Mutating a minibinder against a DUF4160 domain-containing protein

The target is a DUF4160 domain-containing protein from Campylobacterota.

Target sequence: MPEISRFYRIRITIYFDDHPPSHFHAQYAEHEALFSIKDGEMTNGNLPNTAKKLVKKWYKLQKENILNAWEHIQNDEVFEKVPPLD

Starting binder sequence: SDEAIDEALRLIKKYINSADAFKAALRAVLDKYIPPGNRAEYEEFYDTMLDMHEGYAEEHGVNPYKNNQ

Predicted complex (target, then binder):
Amino acid sequence: MPEISRFYRIRITIYFDDHPPSHFHAQYAEHEALFSIKDGEMTNGNLPNTAKKLVKKWYKLQKENILNAWEHIQNDEVFEKVPPLD
Amino acid sequence: SDEAIDEALRLIKKYINSADAFKAALRAVLDKYIPPGNRAEYEEFYDTMLDMHEGYAEEHGVNPYKNNQ
């Protein structure tokens, strides 16, 4: 399960062979949630509010890189890690 | 607010070497951006940012508690 980014104890992963619509997983502490790559909104799960806001902030900066990673992973291709929230 | 988050992230980097200095600076951010009447939001933000400070320091090979001893 490839980790595509990590920042401030948040792990971002994209699952191989995942179903549409495109999404990524964010894990922080005991929490995990799914976010839509289309609009960056949390669709399933739960995160503490501060962690959720950090994921959305990162998404706004990295949307194209996140989509590229998702496409490469679904095609079983080499992907580039996405820059962390700095 | 987004401004509180931006400032807290800046403080994490500025005070990577000192948990005590970070805590003091973080309280000033909270007092400015999160009204005291919203205690649950205050505590969640504070606790989460303390954890993220530790995580940031760990990722950079820094022990933010060494300077206190």
């Amino acid at each position: 399960m490839p980790e595509i980014s990590r920042f401030y104890r948040i792990r971002i992963t994209i699952y191989f062979d995942d179903h549409p619509p495109s999404h990524f997983h964010a894990q922080y502490a005991e929490h995990e949630a799914l976010f839509s790559i289309k609009d960056g909104e949390m669709t399933n799960g739960n995160l503490p509010n501060t962690a959720k806001k950090l994921v959305k902030k990162w998404y706004k900066l990295q949307k194209e890189n996140i989509l590229n990673a998702w496409e490469h992973i679904q095609n079983d291709e080499v992907f580039e890690k996405v820059p962390p929230l700095d | 607010s987004d401004e509180a988050i931006d400032e807290a992230l800046r403080l994490i980097k500025k005070y990577i070497n000192s948990a005590d200095a970070f805590k003091a600076a973080l309280r000033a951010v909270l007092d400015k951006y999160i009204p005291p009447g919203n205690r649950a939001e205050y505590e969640e933000f504070y606790d989460t940012m303390l954890d993220m400070h530790e995580g940031y320091a760990e990722e950079h090979g820094v022990n933010p508690y060494k300077n206190n001893q």

All structures and binding effects described here are computed predictions, and none should be taken as an experimental result.

Is there any binding penalty from the binder mutations p.Asp51Glu and p.Glu59Tyr? Yes, a predicted penalty against the reference, the best design so far, which for now remains the starting binder. In helix 3, binder Asp51 forms a salt bridge with target Arg9 and hydrogen-bonds to target Tyr28. The longer Glu51 keeps the bridge but loses that hydrogen bond and its backbone bond to Arg9, suggesting that reach matters as well as charge. Binder Tyr59 finds no lasting contact.

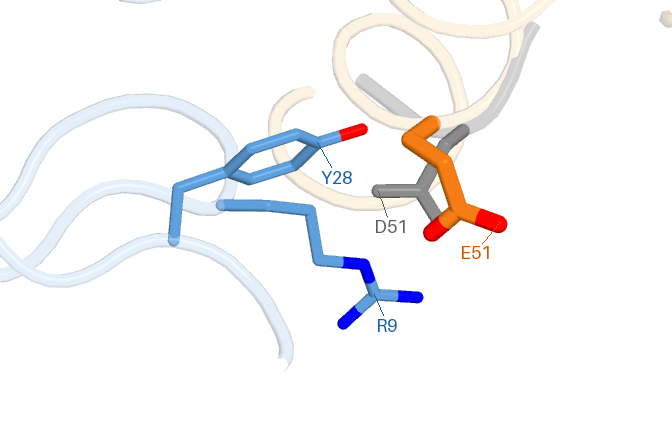
The p.Asp51Glu site with target Arg9 and Tyr28, showing the old side chain in gray, the new in orange and target residues in blue. Each close-up shows one of several predicted models, with close polar atoms joined by dashes; only those that persist from model to model count as bonds in the text.

Is p.Gly55Trp with p.Tyr56Met an upgrade? No, a predicted downgrade. Binder Gly55 only grazes target Arg9, whereas tryptophan lies against target Phe7, Tyr8 and Arg9. Binder Met56 rests on Tyr8 as the tyrosine does, and the salt bridge from binder Lys13 to target Asp86 disappears. Covering more surface is not enough here.

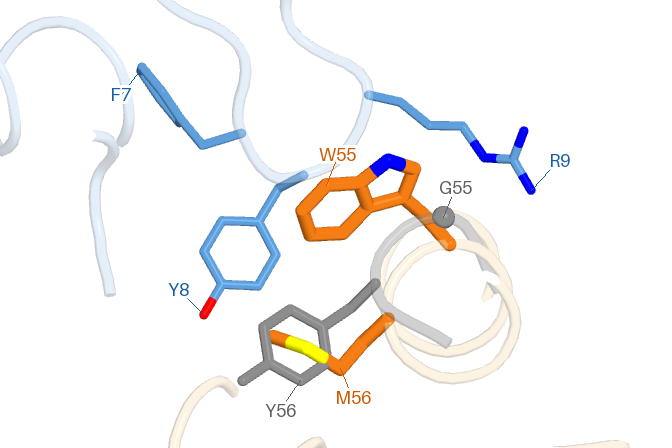
The p.Gly55Trp and p.Tyr56Met sites beside target Phe7, Tyr8 and Arg9.

Good or bad for binding: p.Thr48Ile with p.Gly55Ala? Bad, by prediction. Binder Ile48 keeps threonine's contacts with target Tyr28 and Thr50 and adds Pro48, while binder Ala55 meets target Tyr8 and Arg9. However, binder Glu44 loses its hydrogen bonds to Thr50, and binder Lys13 its bridge to target Asp86. These polar losses may outweigh the added packing.

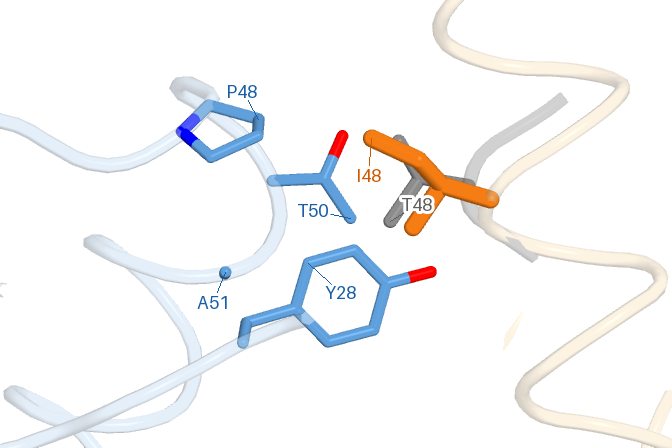
The p.Thr48Ile site among target Tyr28, Pro48, Thr50 and Ala51.

Keep or toss p.Ile5Gln with p.Glu44Thr? Toss; predicted binding worsens. In helix 1, binder Gln5 retains isoleucine's contact with target Lys53 and also reaches Thr50. In helix 3, binder Thr44 gives up glutamate's hydrogen bonds to target Thr50 and makes no stable contact. A short, neutral side chain probably serves that site poorly, though either mutation could contribute.

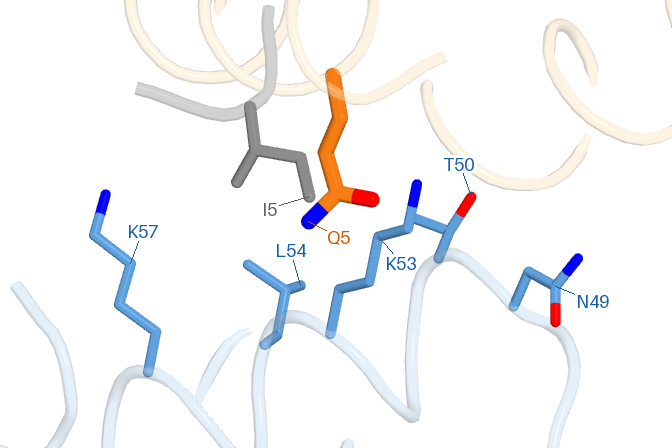
The p.Ile5Gln site with target Asn49, Thr50, Lys53, Leu54 and Lys57.

Do p.Thr48Val and p.Tyr56Arg carry a binding penalty? None; they bring a predicted bonus, and this variant becomes the reference. Binder Val48 sits against target Tyr28 and Thr50 as threonine does, with a methyl replacing the hydroxyl, which may suit a partly buried spot. Binder Arg56 preserves the packing on target Tyr8 and adds hydrogen bonds to that residue and to the backbone of target Leu85. Binder Glu59 also gains a bond to the Tyr8 backbone, although binder Asp51 loses some contact with target Arg9. The credit belongs to the pair.

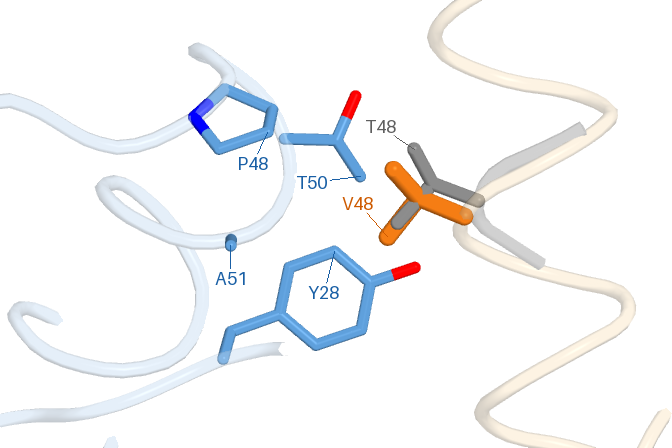
The p.Thr48Val site among target Tyr28, Pro48, Thr50 and Ala51.

Is p.Glu3Ala with p.Glu44Asp an upgrade? Yes, a predicted upgrade, and both mutations join the reference. Binder position 3 has no persistent target contact either way. Binder Asp44 keeps glutamate's hydrogen bonds to the backbone of target Asn49 and Thr50 and to the Thr50 side chain, while its packing shifts from target Pro48 to Asn49. Binder Val48 now reaches target Ala51 too. A target helix begins here, and aspartate is well suited to capping exposed backbone amides, though an indirect benefit from binder Ala3 remains possible.

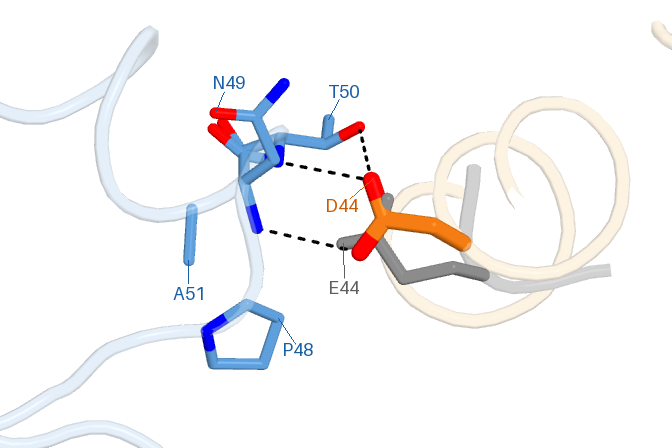
The p.Glu44Asp site beside target Pro48, Asn49, Thr50 and Ala51.

Are p.Asp47Trp and p.Asp51Met good or bad for binding? Bad, as modelled. Binder position 47 only skims target Tyr28 with either side chain. Binder Met51 lies against target Arg9 and Tyr28 but cannot reproduce aspartate's salt bridge and hydrogen bond. Nonpolar contact seems a poor substitute for them.

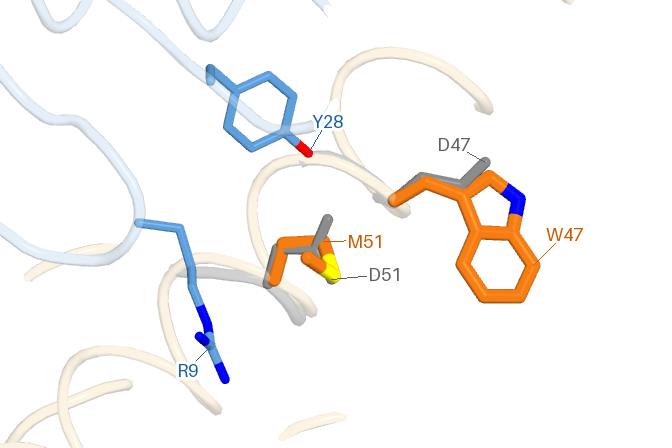
The p.Asp51Met and p.Asp47Trp sites with target Arg9 and Tyr28.

For binding, keep or toss p.Asp6Trp with p.Arg56Tyr? Toss; predicted binding worsens sharply. Binder Trp6 replaces a salt bridge to target Lys57 with simple packing. Binder Tyr56 stays on target Tyr8 but lacks arginine's bond to the target Leu85 backbone. Helices 1 and 3 each lose a polar anchor, which may explain the size of the drop.

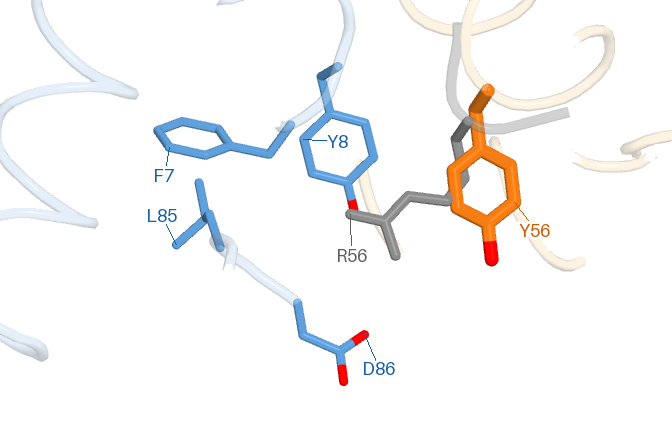
The p.Arg56Tyr site with target Phe7, Tyr8, Leu85 and Asp86.

Any binding penalty from p.Val48Thr with p.Arg56Tyr? Yes, a penalty is predicted for restoring these starting residues. Binder Thr48 holds on to target Thr50 but loses valine's contacts with Tyr28 and Ala51, and binder Tyr56 again misses the target Leu85 backbone. The valine and arginine pair thus appears to retain its value alongside binder Asp44.

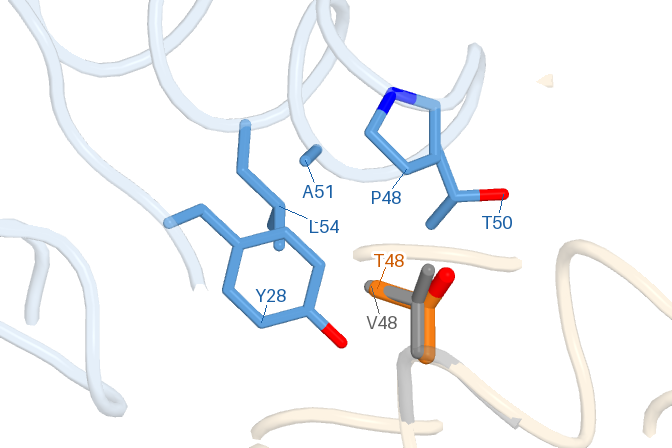
The p.Val48Thr site among target Tyr28, Pro48, Thr50, Ala51 and Leu54.

Do p.Phe45Ala and p.Arg56Ile make an upgrade? No, a large predicted downgrade. Binder Ile56 touches target Tyr8, but its side chain cannot hydrogen-bond to target Leu85, and binder Glu59 loses its bond to the Tyr8 backbone. Binder position 45 hardly meets target Thr50 before or after, so any cost of removing its ring may arise within the binder's own fold.

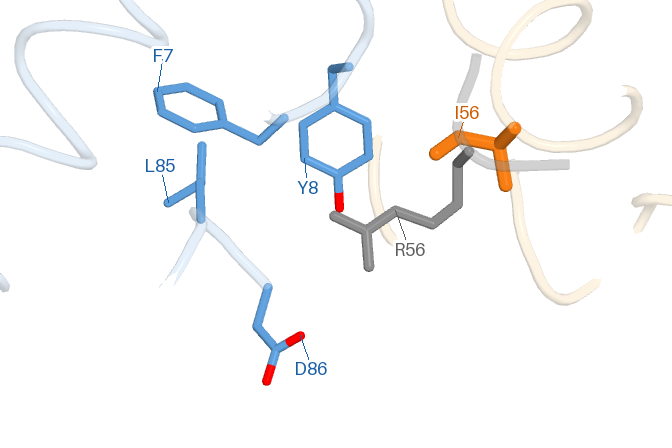
The p.Arg56Ile site with target Phe7, Tyr8, Leu85 and Asp86.

Good or bad for binding: p.Lys13Asp with p.Glu54Gln? Neither; the prediction is about the same, so the reference stands. Binder Lys13 only brushes target Asp86 in this reference, leaving aspartate little to lose. Binder Gln54 trades a salt bridge to target Arg9 for a hydrogen bond and still rests against it. That charge may be dispensable because binder Asp51 and Glu58 also pair with Arg9.

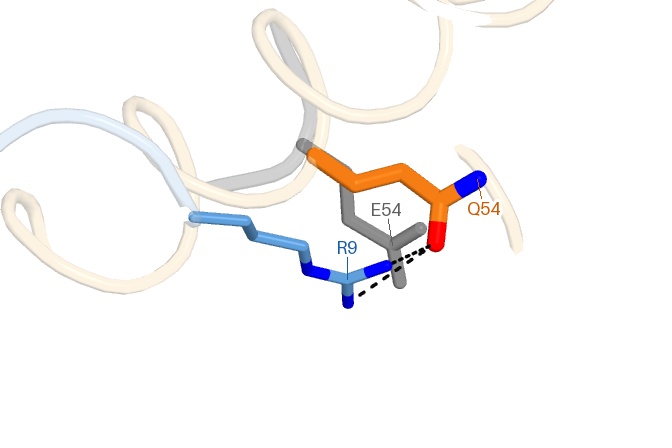
The p.Glu54Gln site beside target Arg9.

Keep or toss p.Gly55Tyr with p.Glu59Tyr? Toss; computed binding is far worse. Binder Tyr55 adds packing against target Tyr8 and Arg9, but binder Tyr59 forfeits glutamate's bond to the Tyr8 backbone. Farther away, binder Asp44 loses its bond to target Asn49, and binder Val48 leaves target Ala51. The added bulk may shift how helix 3 sits.

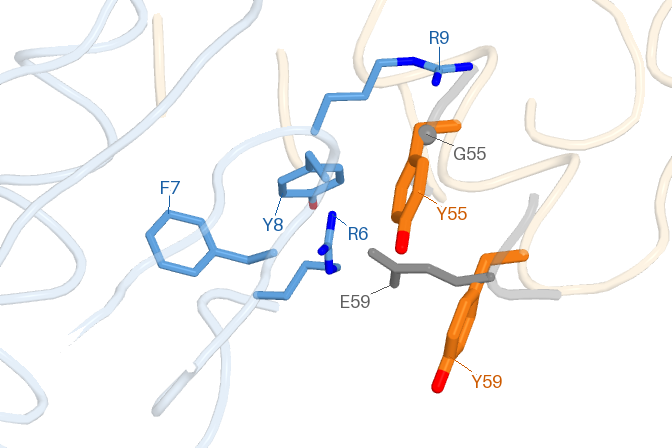
The p.Gly55Tyr and p.Glu59Tyr sites with target Arg6, Phe7, Tyr8 and Arg9.

Is there a binding penalty from p.Ile5Tyr with p.Leu9Phe? Yes, a heavy predicted one. Binder Tyr5 extends from target Lys53 to Thr50 and Leu54. Binder Phe9 keeps target Tyr8 and Leu54 while exchanging Lys57 for Leu85 and Asp86. Meanwhile binder Ile12 loses Tyr8, and binder Asp44 and Val48 shed contacts too, suggesting that the larger rings wedge neighbouring parts of the interface apart.

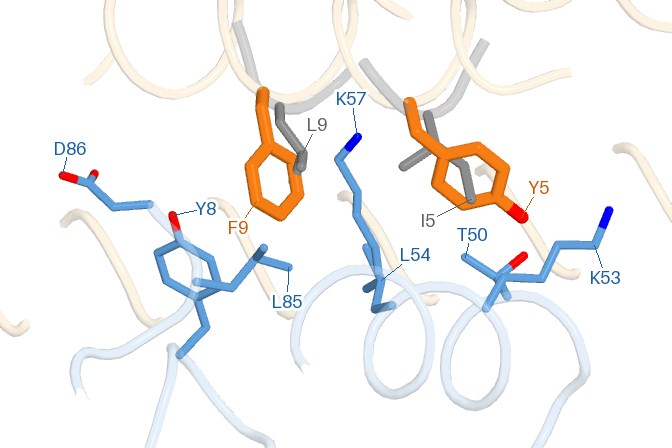
The p.Leu9Phe and p.Ile5Tyr sites with target Tyr8, Thr50, Lys53, Leu54, Lys57, Leu85 and Asp86.

Is p.Asp47Asn with p.Asn67Lys an upgrade? No, more of a predicted sidegrade, and neither mutation is carried forward. Binder position 47 remains at the fringe of target Tyr28, and position 67, in a binder loop, never settles against the target. These charge changes probably lie too far out to matter.

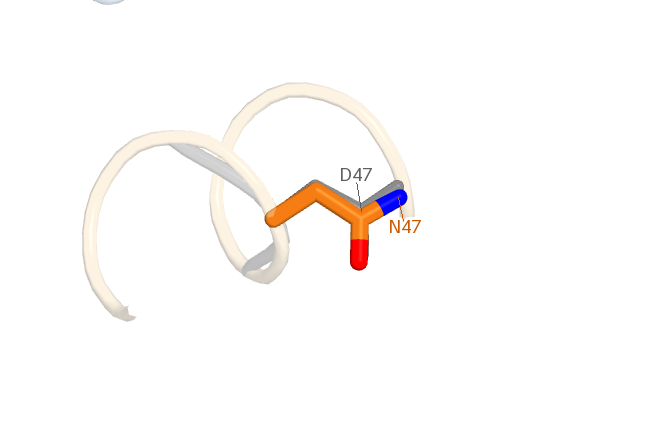
The p.Asp47Asn site, with no target residue near enough to be drawn.

Is p.Val48Asn with p.Arg56Tyr good or bad for binding? Very bad, by prediction. Binder Asn48 hydrogen-bonds to target Thr50 but abandons Tyr28 and Ala51, while binder Asp44 loses its bonds to target Asn49 and Thr50. Binder Tyr56 bonds to target Asp86 instead of Leu85. The earlier variant with binder Thr48 and Tyr56 differs only at position 48 and suffers less, so asparagine appears to add harm, perhaps by competing with Asp44.

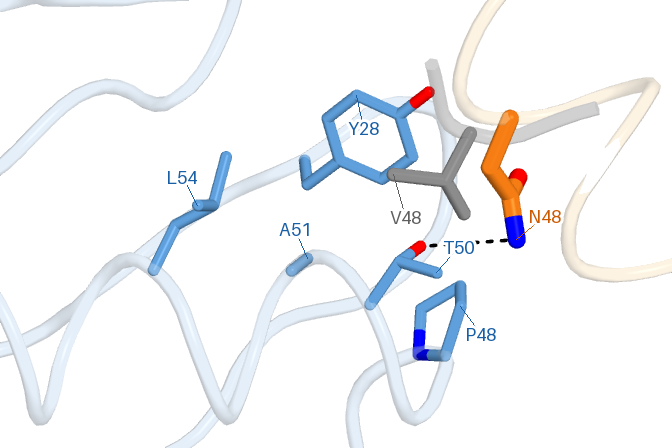
The p.Val48Asn site among target Tyr28, Pro48, Thr50, Ala51 and Leu54.

Keep or toss p.Val48Trp with p.Arg56Ala? Toss; predicted binding falls steeply. This variant cannot be placed reliably on the target, so its contacts are unknown. Tryptophan plausibly overfills valine's space between target Tyr28, Thr50 and Ala51, and alanine lacks arginine's reach toward target Leu85.

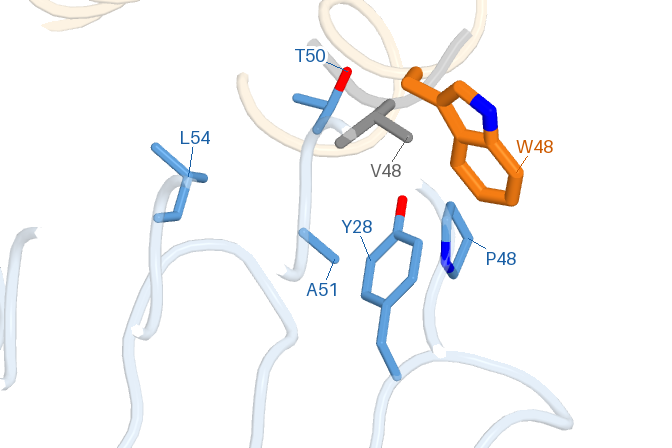
The p.Val48Trp site with target Tyr28, Pro48, Thr50, Ala51 and Leu54.

Any binding penalty from p.Lys13Met with p.Glu58Ile? Yes, a large predicted penalty, with no trustworthy bound arrangement to explain it. In the reference, binder Lys13 scarcely meets target Asp86, whereas binder Glu58 forms a salt bridge with target Arg9 that isoleucine cannot make. That loss is a possible cause, but the mutations are not tested separately.

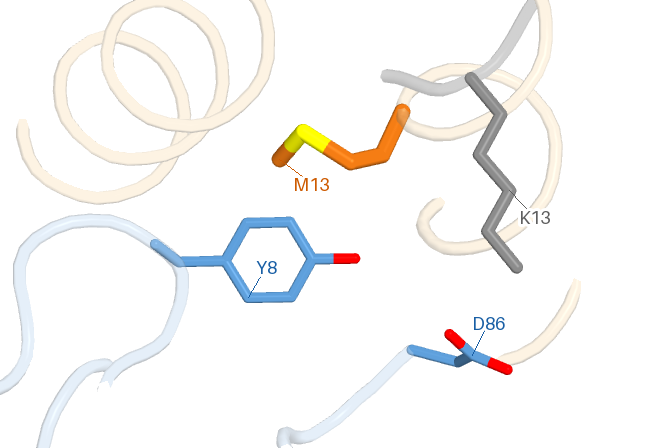
The p.Lys13Met site near target Tyr8 and Asp86, with the variant laid onto the reference's pose.

Are p.Asp47Pro and p.Asp51Pro an upgrade? No, a severe predicted downgrade. Binder Pro47 stays marginal to target Tyr28, while binder Pro51 loses the salt bridge to target Arg9 and the hydrogen bond to Tyr28. Proline also lacks the backbone hydrogen that a helix relies on, and distortion of helix 3 could explain the contacts lost by binder Met49, Glu54 and Glu59.

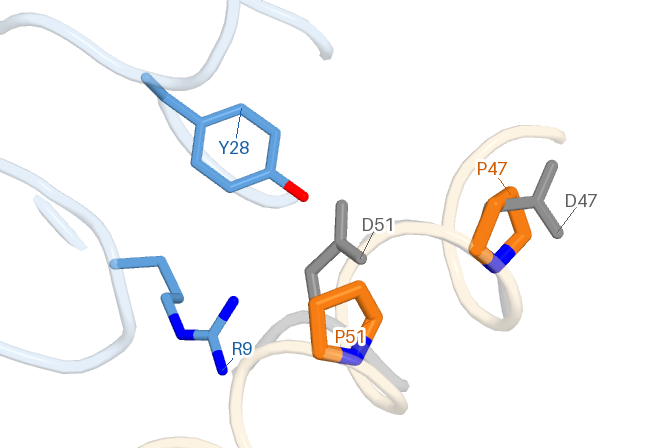
The p.Asp51Pro and p.Asp47Pro sites with target Arg9 and Tyr28.

The best design overall carries p.Glu3Ala, p.Glu44Asp, p.Thr48Val and p.Tyr56Arg. It is predicted to bind better than the starting binder, and its interface is modelled with confidence.

Final binder sequence: SDAAIDEALRLIKKYINSADAFKAALRAVLDKYIPPGNRAEYEDFYDVMLDMHEGRAEEHGVNPYKNNQ

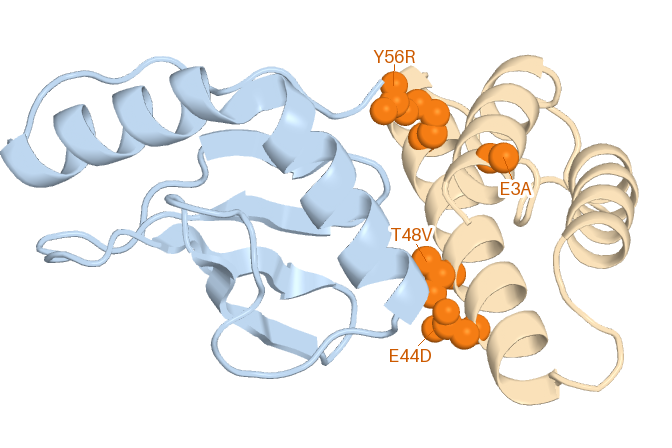
The whole final complex, with the target in pale blue, the binder in pale orange and side chains that differ from the start as orange spheres.

The predictions favor a binder whose helix 3 combines compact packing with well-placed polar groups. They favor aspartate at binder position 44 against target Asn49 and Thr50, a small nonpolar valine at 48 between target Tyr28, Thr50 and Ala51, and arginine at 56 reaching target Tyr8 and the Leu85 backbone. Binder Asp51 and Glu58 supply negative charge around target Arg9, while position 54 appears to tolerate glutamine, and binder Glu59 holds the target Tyr8 backbone. Binder Met52, never mutated here, lies among target Tyr8, Ile10, Tyr28 and Leu54. From helix 1, binder Ile5, Leu9 and Ile12 add aliphatic packing, and Asp6 pairs with target Lys57.

The predictions disfavor aromatic bulk at binder positions 5, 6, 9, 55 and 59, larger or more polar residues at 48, loss of the polar anchors at 44, 51, 56 and 58, and proline within helix 3. Because the mutations come in pairs, these preferences for individual positions remain inferences.